# An antibody Fv against a PqqD family protein

The target was a PqqD family protein from a Verrucomicrobiota bacterium, and the sequence used may be just one domain of it. Its site spanned several strands, their neighboring loops and the side of a helix.

Target sequence: MTMDSIVVAGNDQVTTDLDGETIGLQMANGIYFNLNPVGTSVWKLIQEPRKVRRIYEELINEYTVQPEVCERDLLALLQQLAEAQLVIVES

Starting Fv, heavy and light variable domains: VH: EVQLVESGGGLVRPGRSLRLSCTVSGFTISDYEMSWVRQAPGKGLEWISFIYSKKFGGTKEYAASVKGRFTISRDDSKNIAYLQMNSLKTEDTAVYYCTRHTLLEVGVLSYLYIGVWGQGTTVTVSS VL: DIQMTQSPSSLSASVGDRVTITCRTSQDISNLLAWYQQKPGKAPKLLIFDASKLQTGVPSRFSGSGSGTVFTLTISSLQPEDFAAYYCQQYYKLPWTFGQGTRLEIK

The two are predicted to dock like this:
């Protein structure tokens, strides 16, 4: 997973919004996921294929975060979701 | 104090239907993920059905062996889970356990293991 | 589906013995494995979750270890109440699957 990777949400989950957070369920594997408000913004952006760098640019523009922290945490989040098959890496 | 009690088991002929009930106490059923697990005589355990908590509208999953024939559901007002078993086969003969899952959090992910088992109810499908 | 294979299928042992039961999985399941004890005519009872974490109320003579594809349940000194069937279960992905069981009998 790199900043040049293209990512999109997988097919087999149900989500609900609760107070700006996302609670999700991957039905194929029986896995819950819980995303804070920043993670929820990422999740909404990847409902269509997105380059990670574009996601990063949106987050930096929308939130007051340190650039190197944002990059590290975004890649970590996407990697964890990809390992659980909640995110598909298209290249 | 947490307790699950299954009922509705019995002797039925192949092709018939049966509904199992799981009455719970000590917790609110709609807040938890619930499963049915069965055990054929002298055999191991087989997970067969699962219902998610109320937050996901009670989304349901099934093992291939029962999909299309069995339906899991719950009645939140009565604190009861159900297993509707249609088109029963002799290979469905088993003790059926109702179970409650517990969440294990790993980062932003949570996984579901069985924390509590009911006593079991016996279903015998025989001609 | 993730296949779960326990060894041995049955075992005879004496009170006070150290016993090890192995569970092998057909793919990496991280630590997402539970162990259950089932006495004759009774429902299973949770012993271990997350491969090595002891459920509340379970005696400390029970321990779990392993990760990935090979896991063990150890009983350090058998007691009379430990003669039962033991099952591993993965909860990494659906369908959740159990090992075939290990029957532990008094010698």
């Amino acid at each position: 997973m790199t900043m040049d990777s293209i990512v999109v949400a997988g097919n087999d989950q149900v989500t609900t919004d609760l107070d700006g957070e996302t609670i999700g369920l991957q039905m194929a594997n029986g896995i819950y996921f819980n995303l804070n408000p920043v993670g929820t913004s990422v999740w909404k952006l990847i409902q269509e294929p997105r380059k990670v760098r574009r996601i990063y640019e949106e987050l930096i523009n929308e939130y007051t975060v340190q650039p190197e922290v944002c990059e590290r945490d975004l890649l970590a989040l996407l990697q964890q979701l990809a390992e659980a098959q909640l995110v598909i890496v298209e290249s | 104090e947490v307790q699950l009690v299954e009922s509705g088991g019995g002797l039925v002929r192949p092709g018939r239907s049966l509904r199992l009930s799981c009455t719970v106490s000590g917790f609110t059923i709609s807040d938890y993920e619930m499963s049915w697990v069965r055990q054929a005589p002298g055999k191991g355990l087989e997970w067969i059905s699962f219902i998610y908590s109320k937050k996901f509208g009670g989304t349901k999953e099934y093992a291939a062996s029962v999909k299309g024939r069995f339906t899991i559901s719950r009645d939140d007002s009565k604190n009861i889970a159900y297993l509707q078993m249609n088109s029963l086969k002799t290979e469905d003969t088993a003790v059926y356990y109702c179970t409650r899952h517990t969440l294990l959090e790993v980062g932003v992910l949570s996984y579901l293991y069985i924390g509590v088992w009911g006593q079991g109810t016996t279903v015998t499908v025989s001609s | 589906d993730i296949q779960m294979t326990q060894s041995p299928s049955s075992l005879s042992a004496s009170v006070g013995d150290r016993v090890t039961i192995t569970c092998r999985t057909s793919q990496d399941i991280s630590n997402l494995l539970a162990w259950y004890q089932q006495k004759p005519g009774k429902a299973p009872k949770l012993l271990i979750f997350d491969a090595s974490k002891l459920q509340t109320g379970v005696p400390s003579r029970f321990s779990g270890s392993g990760s990935g594809t090979v896991f063990t349940l150890t009983i350090s000194s058998l007691q009379p109440e430990d003669f039962a069937a033991y099952y591993c279960q993965q909860y990494y992905k659906l369908p959740w699957t159990f090992g075939q069981g290990t029957r532990l009998e008094i010698k």

Residues are numbered sequentially along each chain, not by an antibody numbering scheme. All structures were computed, and every effect on binding reflects a prediction model's assessment of the interface, not a measurement.

In the starting design, CDR-H3 ran alongside a target strand, forming backbone hydrogen bonds with Tyr32 and Asn34, and reached the target helix around Leu77, Gln80 and Ala84. CDR-H2 covered target Ile23, Leu25 and Tyr32, heavy Glu33 hydrogen-bonded to that tyrosine, and CDR-L3 met the target loop at Ala28 and Asn29. Each mutant was made from the working design, meaning the best so far, and compared with it.

## CDR-H3 and the flanking loops

With heavy Leu109Tyr and Leu112Phe, predicted binding weakened. Leu109 had sat against target Ile31, Gln80 and Ala84, while Leu112 only grazed target Gly30 and Tyr32. The mutant could not be placed reliably on the target, so its contacts were unknown. The aromatic rings may have been hard to accommodate, though either could have been responsible.

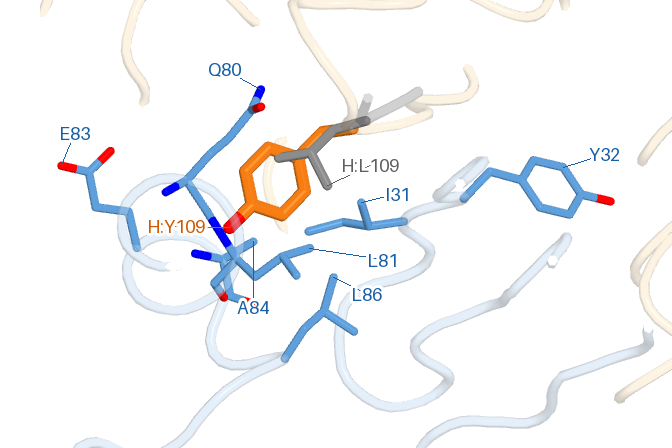
Heavy Leu109Tyr is overlaid on the earlier pose near target Ile31, Gln80 and Ala84, with the old side chain gray, the new one orange and target residues blue. Here and below, any dashes link polar atoms that lie close in one sampled model; the description keeps to bonds found in a majority of the models.

Carrying heavy Ser110Met and light Leu94Met, the binder was predicted to bind better than the working design. Heavy Met110 kept the serine's backbone hydrogen bond to target Tyr32 and added side-chain contact with target Tyr32, Phe33 and Asn34. Light Met94 only brushed target Asn29, where leucine had rested on Ala28 and Asn29, and heavy Ser53 lost its hydrogen bond to target Tyr32. A long, flexible, nonpolar side chain lying along the strand was the likelier source of the gain, but it was not tested alone. Both mutations were carried forward.

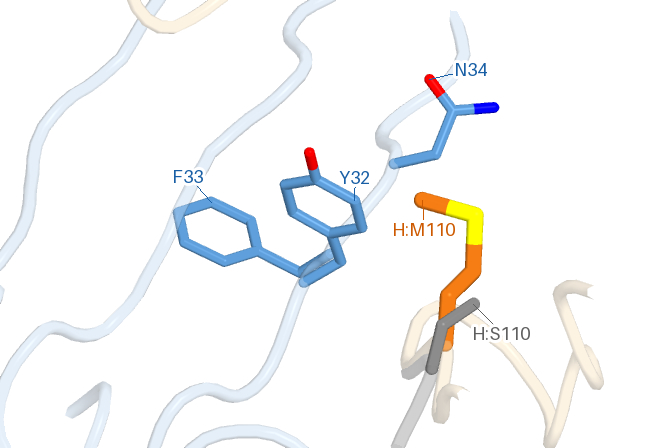
Heavy Ser110Met is shown beside target Tyr32, Phe33 and Asn34.

Swapped into the working design, heavy Gly107Pro and Leu109Gln severely impaired predicted binding. Gly107 had made only glancing contact with target Gln80, and no dependable pose emerged for the mutant. Proline restricts a backbone that glycine leaves flexible, and glutamine brings a polar amide to the greasy patch at target Ile31 and Ala84. Either could have upset the loop.

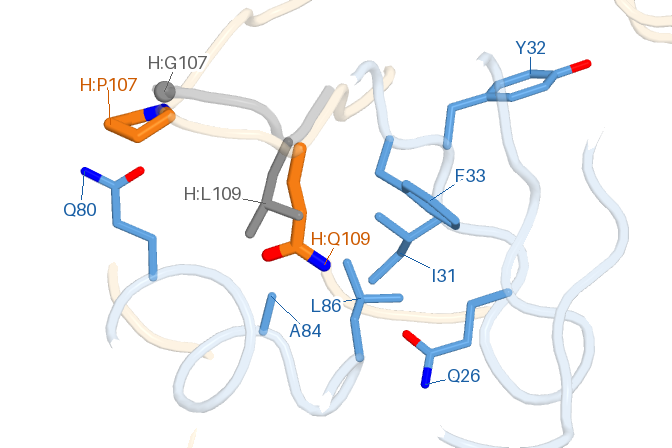
Heavy Gly107Pro and Leu109Gln are shown with target Ile31, Phe33, Gln80 and Ala84.

With heavy Val106Pro alone, modelled binding fell sharply. Val106 had hydrogen-bonded to target Gln80 through its backbone, and the mutant's position on the target was uncertain. Proline lacks a backbone NH and has little freedom to turn, so it may have disturbed that bond or the shape of the loop tip.

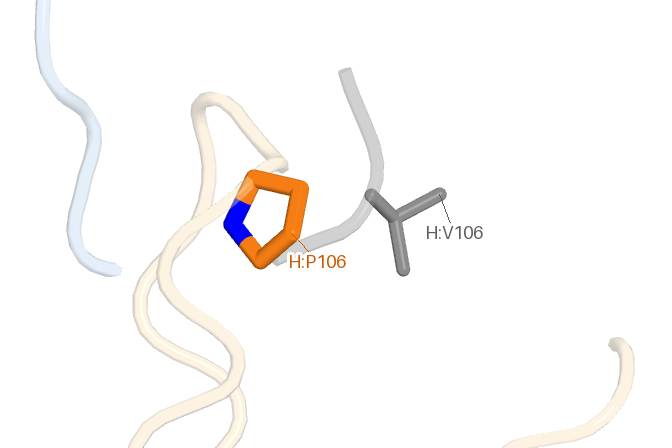
Heavy Val106Pro is overlaid on the earlier pose, with no target residue near enough to draw.

Carrying heavy Phe56Trp and Val108Trp, the binder was expected to bind far more weakly. Phe56 had covered target Ile23, Gly24, Leu25 and Tyr32. Val108 had nestled against target Leu35 and Leu77, with backbone hydrogen bonds to Asn34 and Gln80. No trustworthy complex was obtained, perhaps because tryptophan was too bulky for one or both of these already occupied spots.

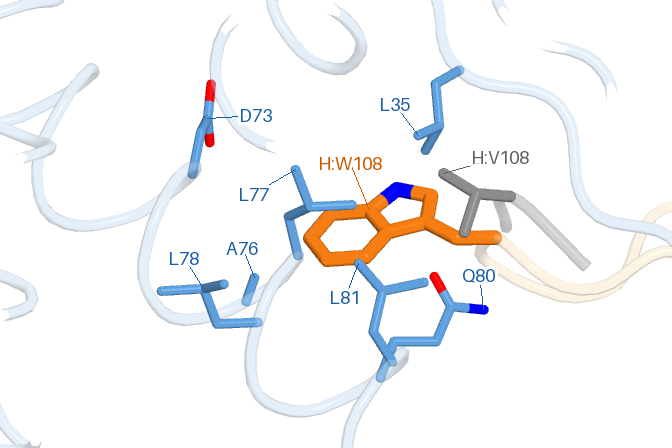
Heavy Val108Trp is overlaid on the earlier pose among target Leu35, Leu77, Gln80 and Leu81.

Introducing heavy Leu109Ser and Tyr111Gln greatly impaired computed binding. Both original side chains had leaned on target Ile31, and the mutant had no well-defined placement. Smaller, polar replacements would be expected to strip away that hydrophobic cover, although the cost could not be divided between them.

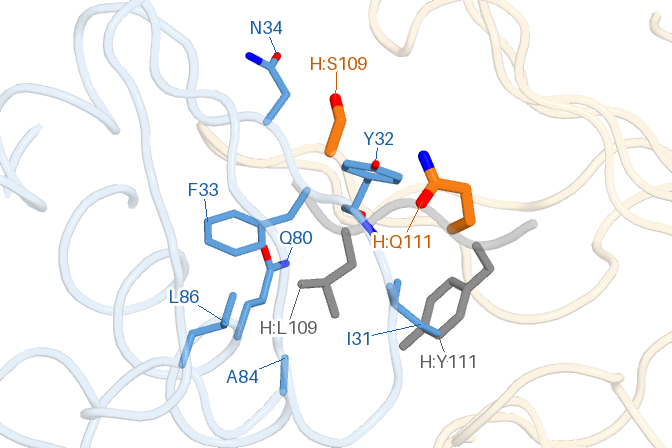
Heavy Leu109Ser and Tyr111Gln are shown near target Ile31, Gln80 and Ala84.

With heavy Val106Leu and light Met94Thr, predicted binding dropped steeply and the pose became uncertain. Heavy Val106 had bonded to target Gln80 through its backbone, which leucine could also do, and light Met94 had only skimmed target Asn29. These contacts did not explain so large a loss.

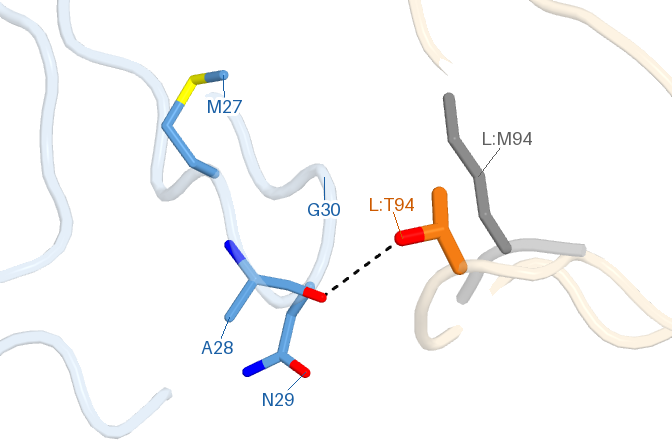
Light Met94Thr is shown beside target Met27, Ala28, Asn29 and Gly30.

Carrying heavy Tyr52Ser and Val108Glu with light Tyr92Leu, the binder was much impaired in modelled binding. Heavy Tyr52 had lain against target Leu25 and Tyr32, while light Tyr92 scarcely reached target Asn29. No reliable pose was found. Losing the ring at heavy 52 and pushing a charge from heavy 108 toward target Leu35 and Leu77 were both plausible causes.

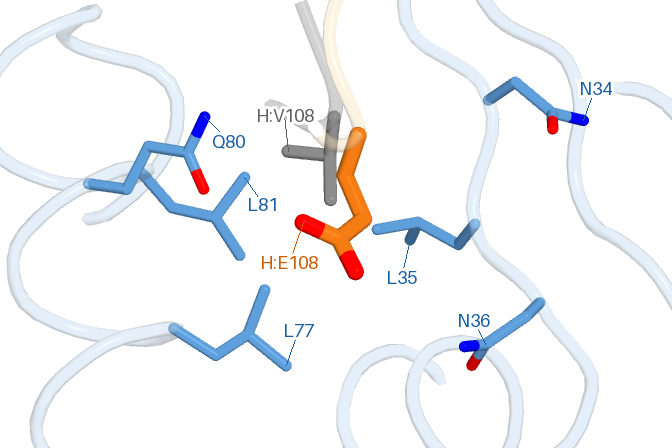
Heavy Val108Glu is shown with target Asn34, Leu35, Leu77 and Gln80.

## Around target Tyr32 and Ile31

Swapped into the working design, heavy Glu33Asp boosted predicted binding. Like glutamate, aspartate touched target Tyr32 and hydrogen-bonded to it, so the contacts alone did not account for the gain. The shorter side chain may have held its carboxylate at a better distance, with less flexibility to lose. Asp33 was kept.

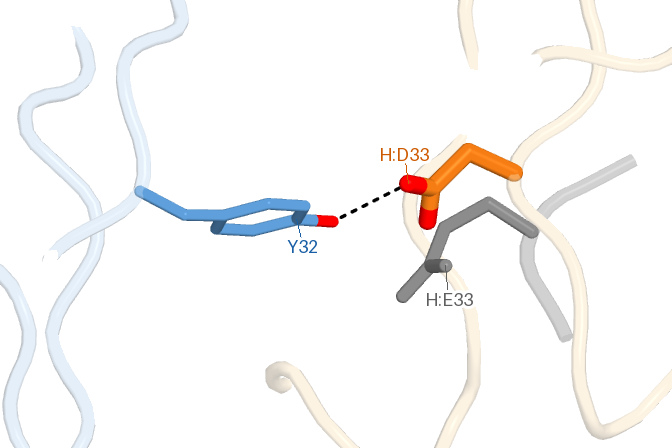
Heavy Glu33Asp is shown next to target Tyr32.

With heavy Asp33Phe and Thr59Ile, computed binding weakened drastically, leaving no credible pose. Phenylalanine could not replace the aspartate's hydrogen bond to target Tyr32 and needed much more room. That seemed the likelier cause, since Thr59 had only brushed target Leu25 and Met27, but the mutations were not separated.

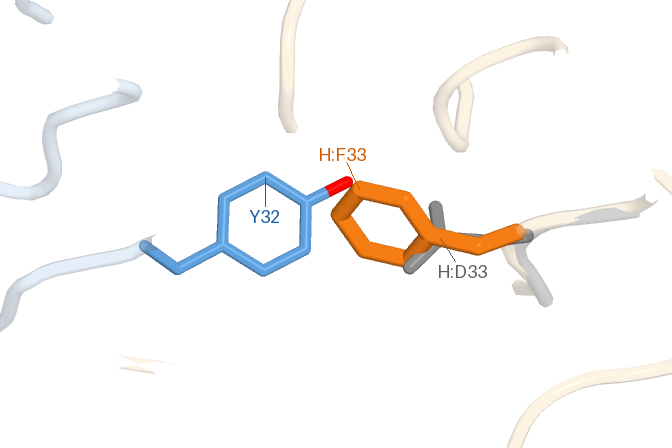
Heavy Asp33Phe is overlaid on the earlier pose beside target Tyr32.

Carrying heavy Tyr52Met and Leu112Pro, the binder was predicted to bind less well. Met52 still reached target Leu25 and Tyr32, as tyrosine had. Pro112 gave up the leucine's contact with target Tyr32 and only grazed Gly30. The loss may have come from thinner cover on the target tyrosine, a stiffer CDR-H3 or the missing ring at heavy 52.

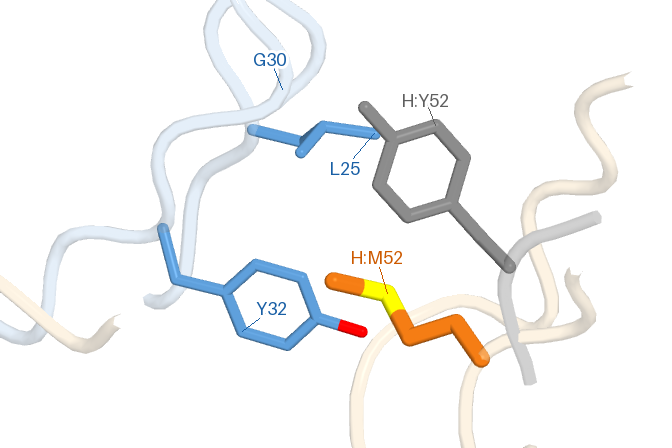
Heavy Tyr52Met is shown with target Leu25, Gly30 and Tyr32.

Introducing heavy Tyr52Phe and Lys55Leu strengthened modelled binding. Phe52 retained target Leu25 and Tyr32 and also met Gly30. Lys55 had no consistent contact by this stage, whereas Leu55 settled on target Thr16 and Ile23. Nearby, heavy Phe56 picked up target Thr15 and heavy Thr59 closed on target Met27. A less polar CDR-H2 apparently suited this largely hydrophobic face, and both mutations joined the working design.

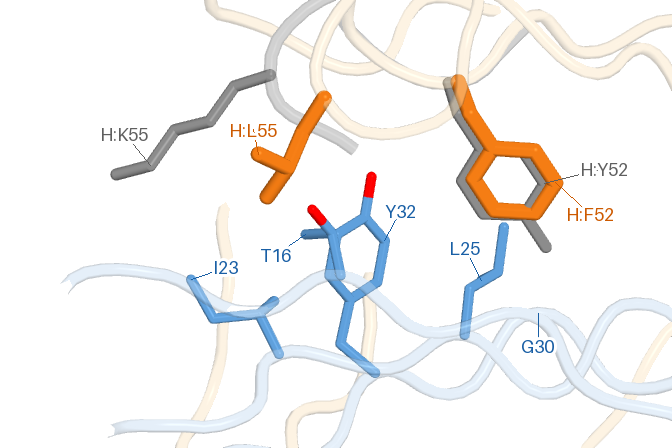
Heavy Tyr52Phe and Lys55Leu are shown with target Thr16, Ile23, Leu25, Gly30 and Tyr32.

With heavy Leu109Ile and Tyr111Arg, expected binding fell a long way, and the Fv could not be positioned with confidence. Isoleucine is as hydrophobic as leucine but branches closer to the backbone, which may have spoiled the fit against target Ile31 and Ala84. Arginine also put a charge where Tyr111 had covered target Ile31.

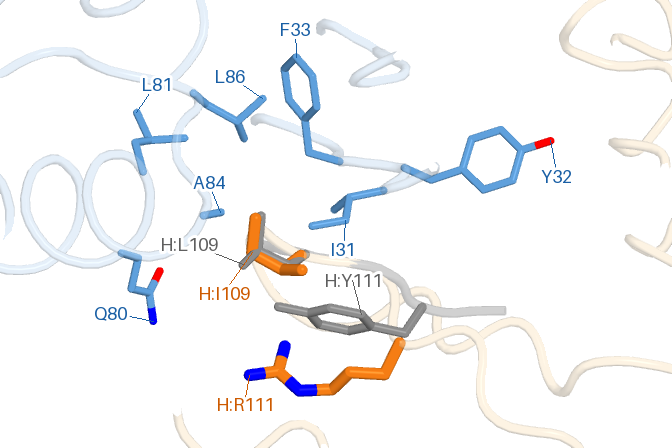
Heavy Leu109Ile and Tyr111Arg are shown near target Ile31, Gln80 and Ala84.

Carrying heavy Ser53Pro, the binder was essentially unchanged in predicted binding. Ser53 had by then regained its hydrogen bond to target Tyr32, which proline reduced to a light touch. Heavy Phe52 also lost target Tyr32, and heavy Phe56 lost target Thr15. These losses had no evident net cost, suggesting that the serine's bond was dispensable. The mutation was not adopted.

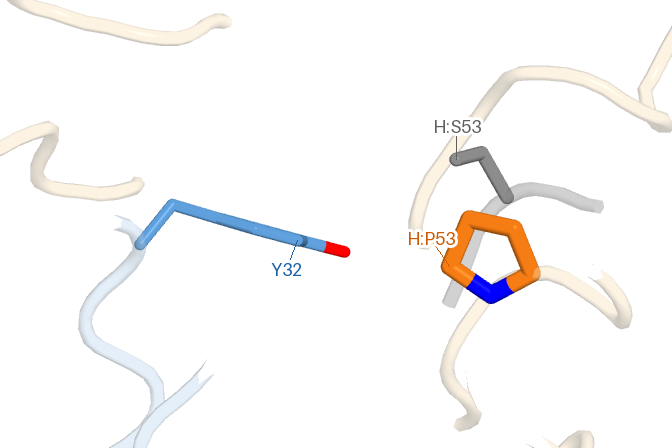
Heavy Ser53Pro is shown beside target Tyr32.

## The rim and the helix face

Swapped into the working design, light Ser30Arg, Asn31Arg and Lys93Gly improved computed binding. Light Ser30 had made no lasting contact, but arginine reached target Glu83 on the helix and formed a salt bridge. Light 31 had no stable contact before or after, and light Gly93 kept only a trace of the lysine's contact with target Asn29. Heavy Val106 lost its hydrogen bond to target Gln80, and heavy Leu109 its contact with the same residue. The new charge pair was the most plausible benefit, though no mutant isolated it. All three mutations were kept.

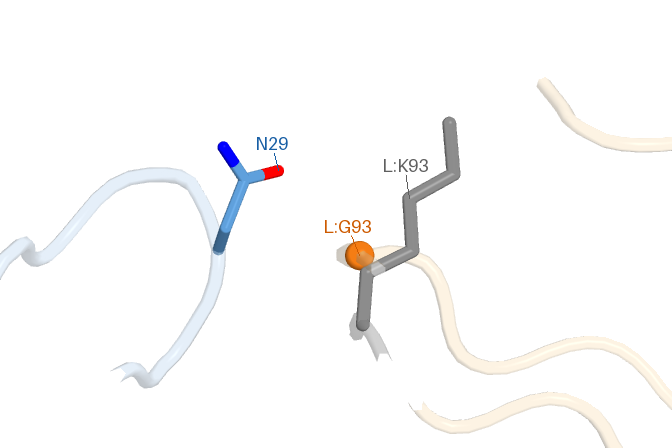
Light Lys93Gly is shown next to target Asn29.

With heavy Ser30Gly and light Leu33Val, predicted binding held about steady. Neither position engaged the target consistently before or after, which fitted the lack of effect. The working design stayed as it was.

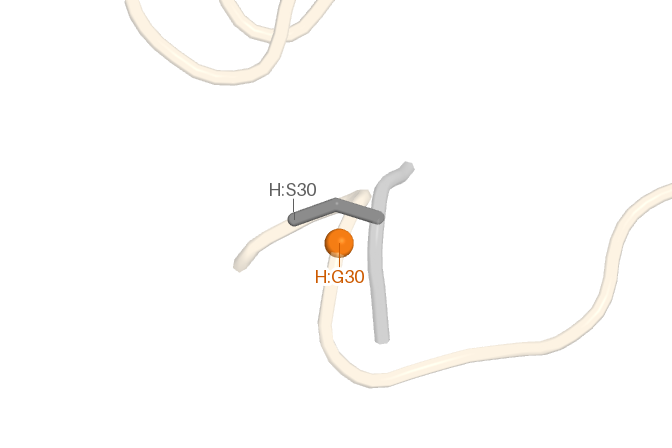
Heavy Ser30Gly is shown, with no target residue near enough to draw.

Carrying heavy Phe52Asp, Leu109Phe and Met110Phe, the binder was impaired in modelled binding. Asp52 stayed on target Leu25 but traded the ring's contacts with Gly30 and Tyr32 for a hydrogen bond to Tyr32. Phe109 reached beyond target Ile31 and Ala84 to Phe33, Gln80, Leu81 and Leu86. Phe110 kept the backbone bond and contact with target Tyr32 but lost Phe33. Heavy Leu55 and Thr59 gained target Tyr32 and Leu25, respectively, while heavy Val108 lost target Leu77 and Gln80, including its hydrogen bond to the latter. The larger ring at heavy 109 may have levered its neighbor off the helix, or the charge at heavy 52 may have been costly. The mutations were dropped.

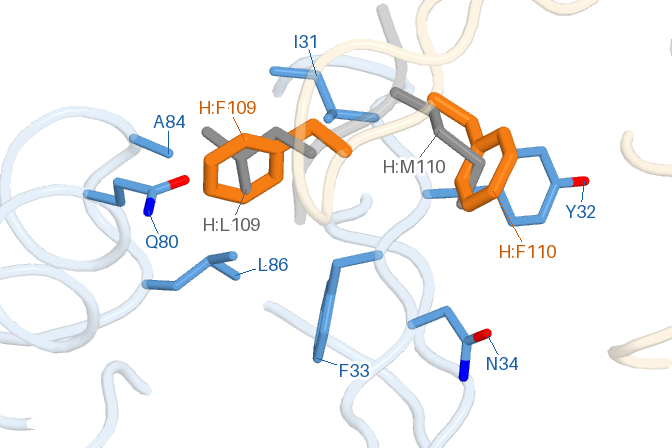
Heavy Leu109Phe and Met110Phe are shown with target Ile31, Tyr32, Phe33, Gln80, Ala84 and Leu86.

## The final design and the target's preferences

The best design combined heavy Glu33Asp, Tyr52Phe, Lys55Leu and Ser110Met with light Ser30Arg, Asn31Arg, Lys93Gly and Leu94Met. It was predicted to bind far better than the starting design, with a confidently modelled interface.

Final Fv: VH: EVQLVESGGGLVRPGRSLRLSCTVSGFTISDYDMSWVRQAPGKGLEWISFIFSKLFGGTKEYAASVKGRFTISRDDSKNIAYLQMNSLKTEDTAVYYCTRHTLLEVGVLMYLYIGVWGQGTTVTVSS VL: DIQMTQSPSSLSASVGDRVTITCRTSQDIRRLLAWYQQKPGKAPKLLIFDASKLQTGVPSRFSGSGSGTVFTLTISSLQPEDFAAYYCQQYYGMPWTFGQGTRLEIK

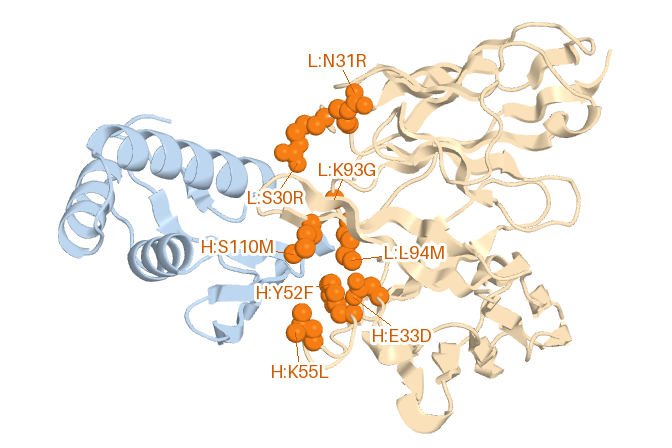
The whole final complex is shown with the target pale blue, the binder pale orange and side chains that differ from the start as orange spheres.

The predictions favored a CDR-H3 paired with the target strand, through backbone bonds from heavy 108 to target Asn34 and heavy 110 to target Tyr32. The preferred side chains were a compact valine at heavy 108 against target Leu35 and Leu77, leucine at heavy 109 and tyrosine at heavy 111 over target Ile31, and methionine at heavy 110 along the strand.

Around target Tyr32, they favored a short acid at heavy 33, leucines at heavy 103 and 112, and phenylalanines at heavy 52 and 56 that also covered target Leu25. Leucine at heavy 55 and an arginine at light 30 facing target Glu83 accompanied further predicted gains.

They disfavored proline at heavy 106 and, less certainly because these came in combinations, other CDR-H3 prolines, polar or charged replacements on the hydrophobic patches, and large rings at heavy 33 or 108. Every mutant that replaced heavy Leu109 fared worse, even when the new side chain reached more of the target.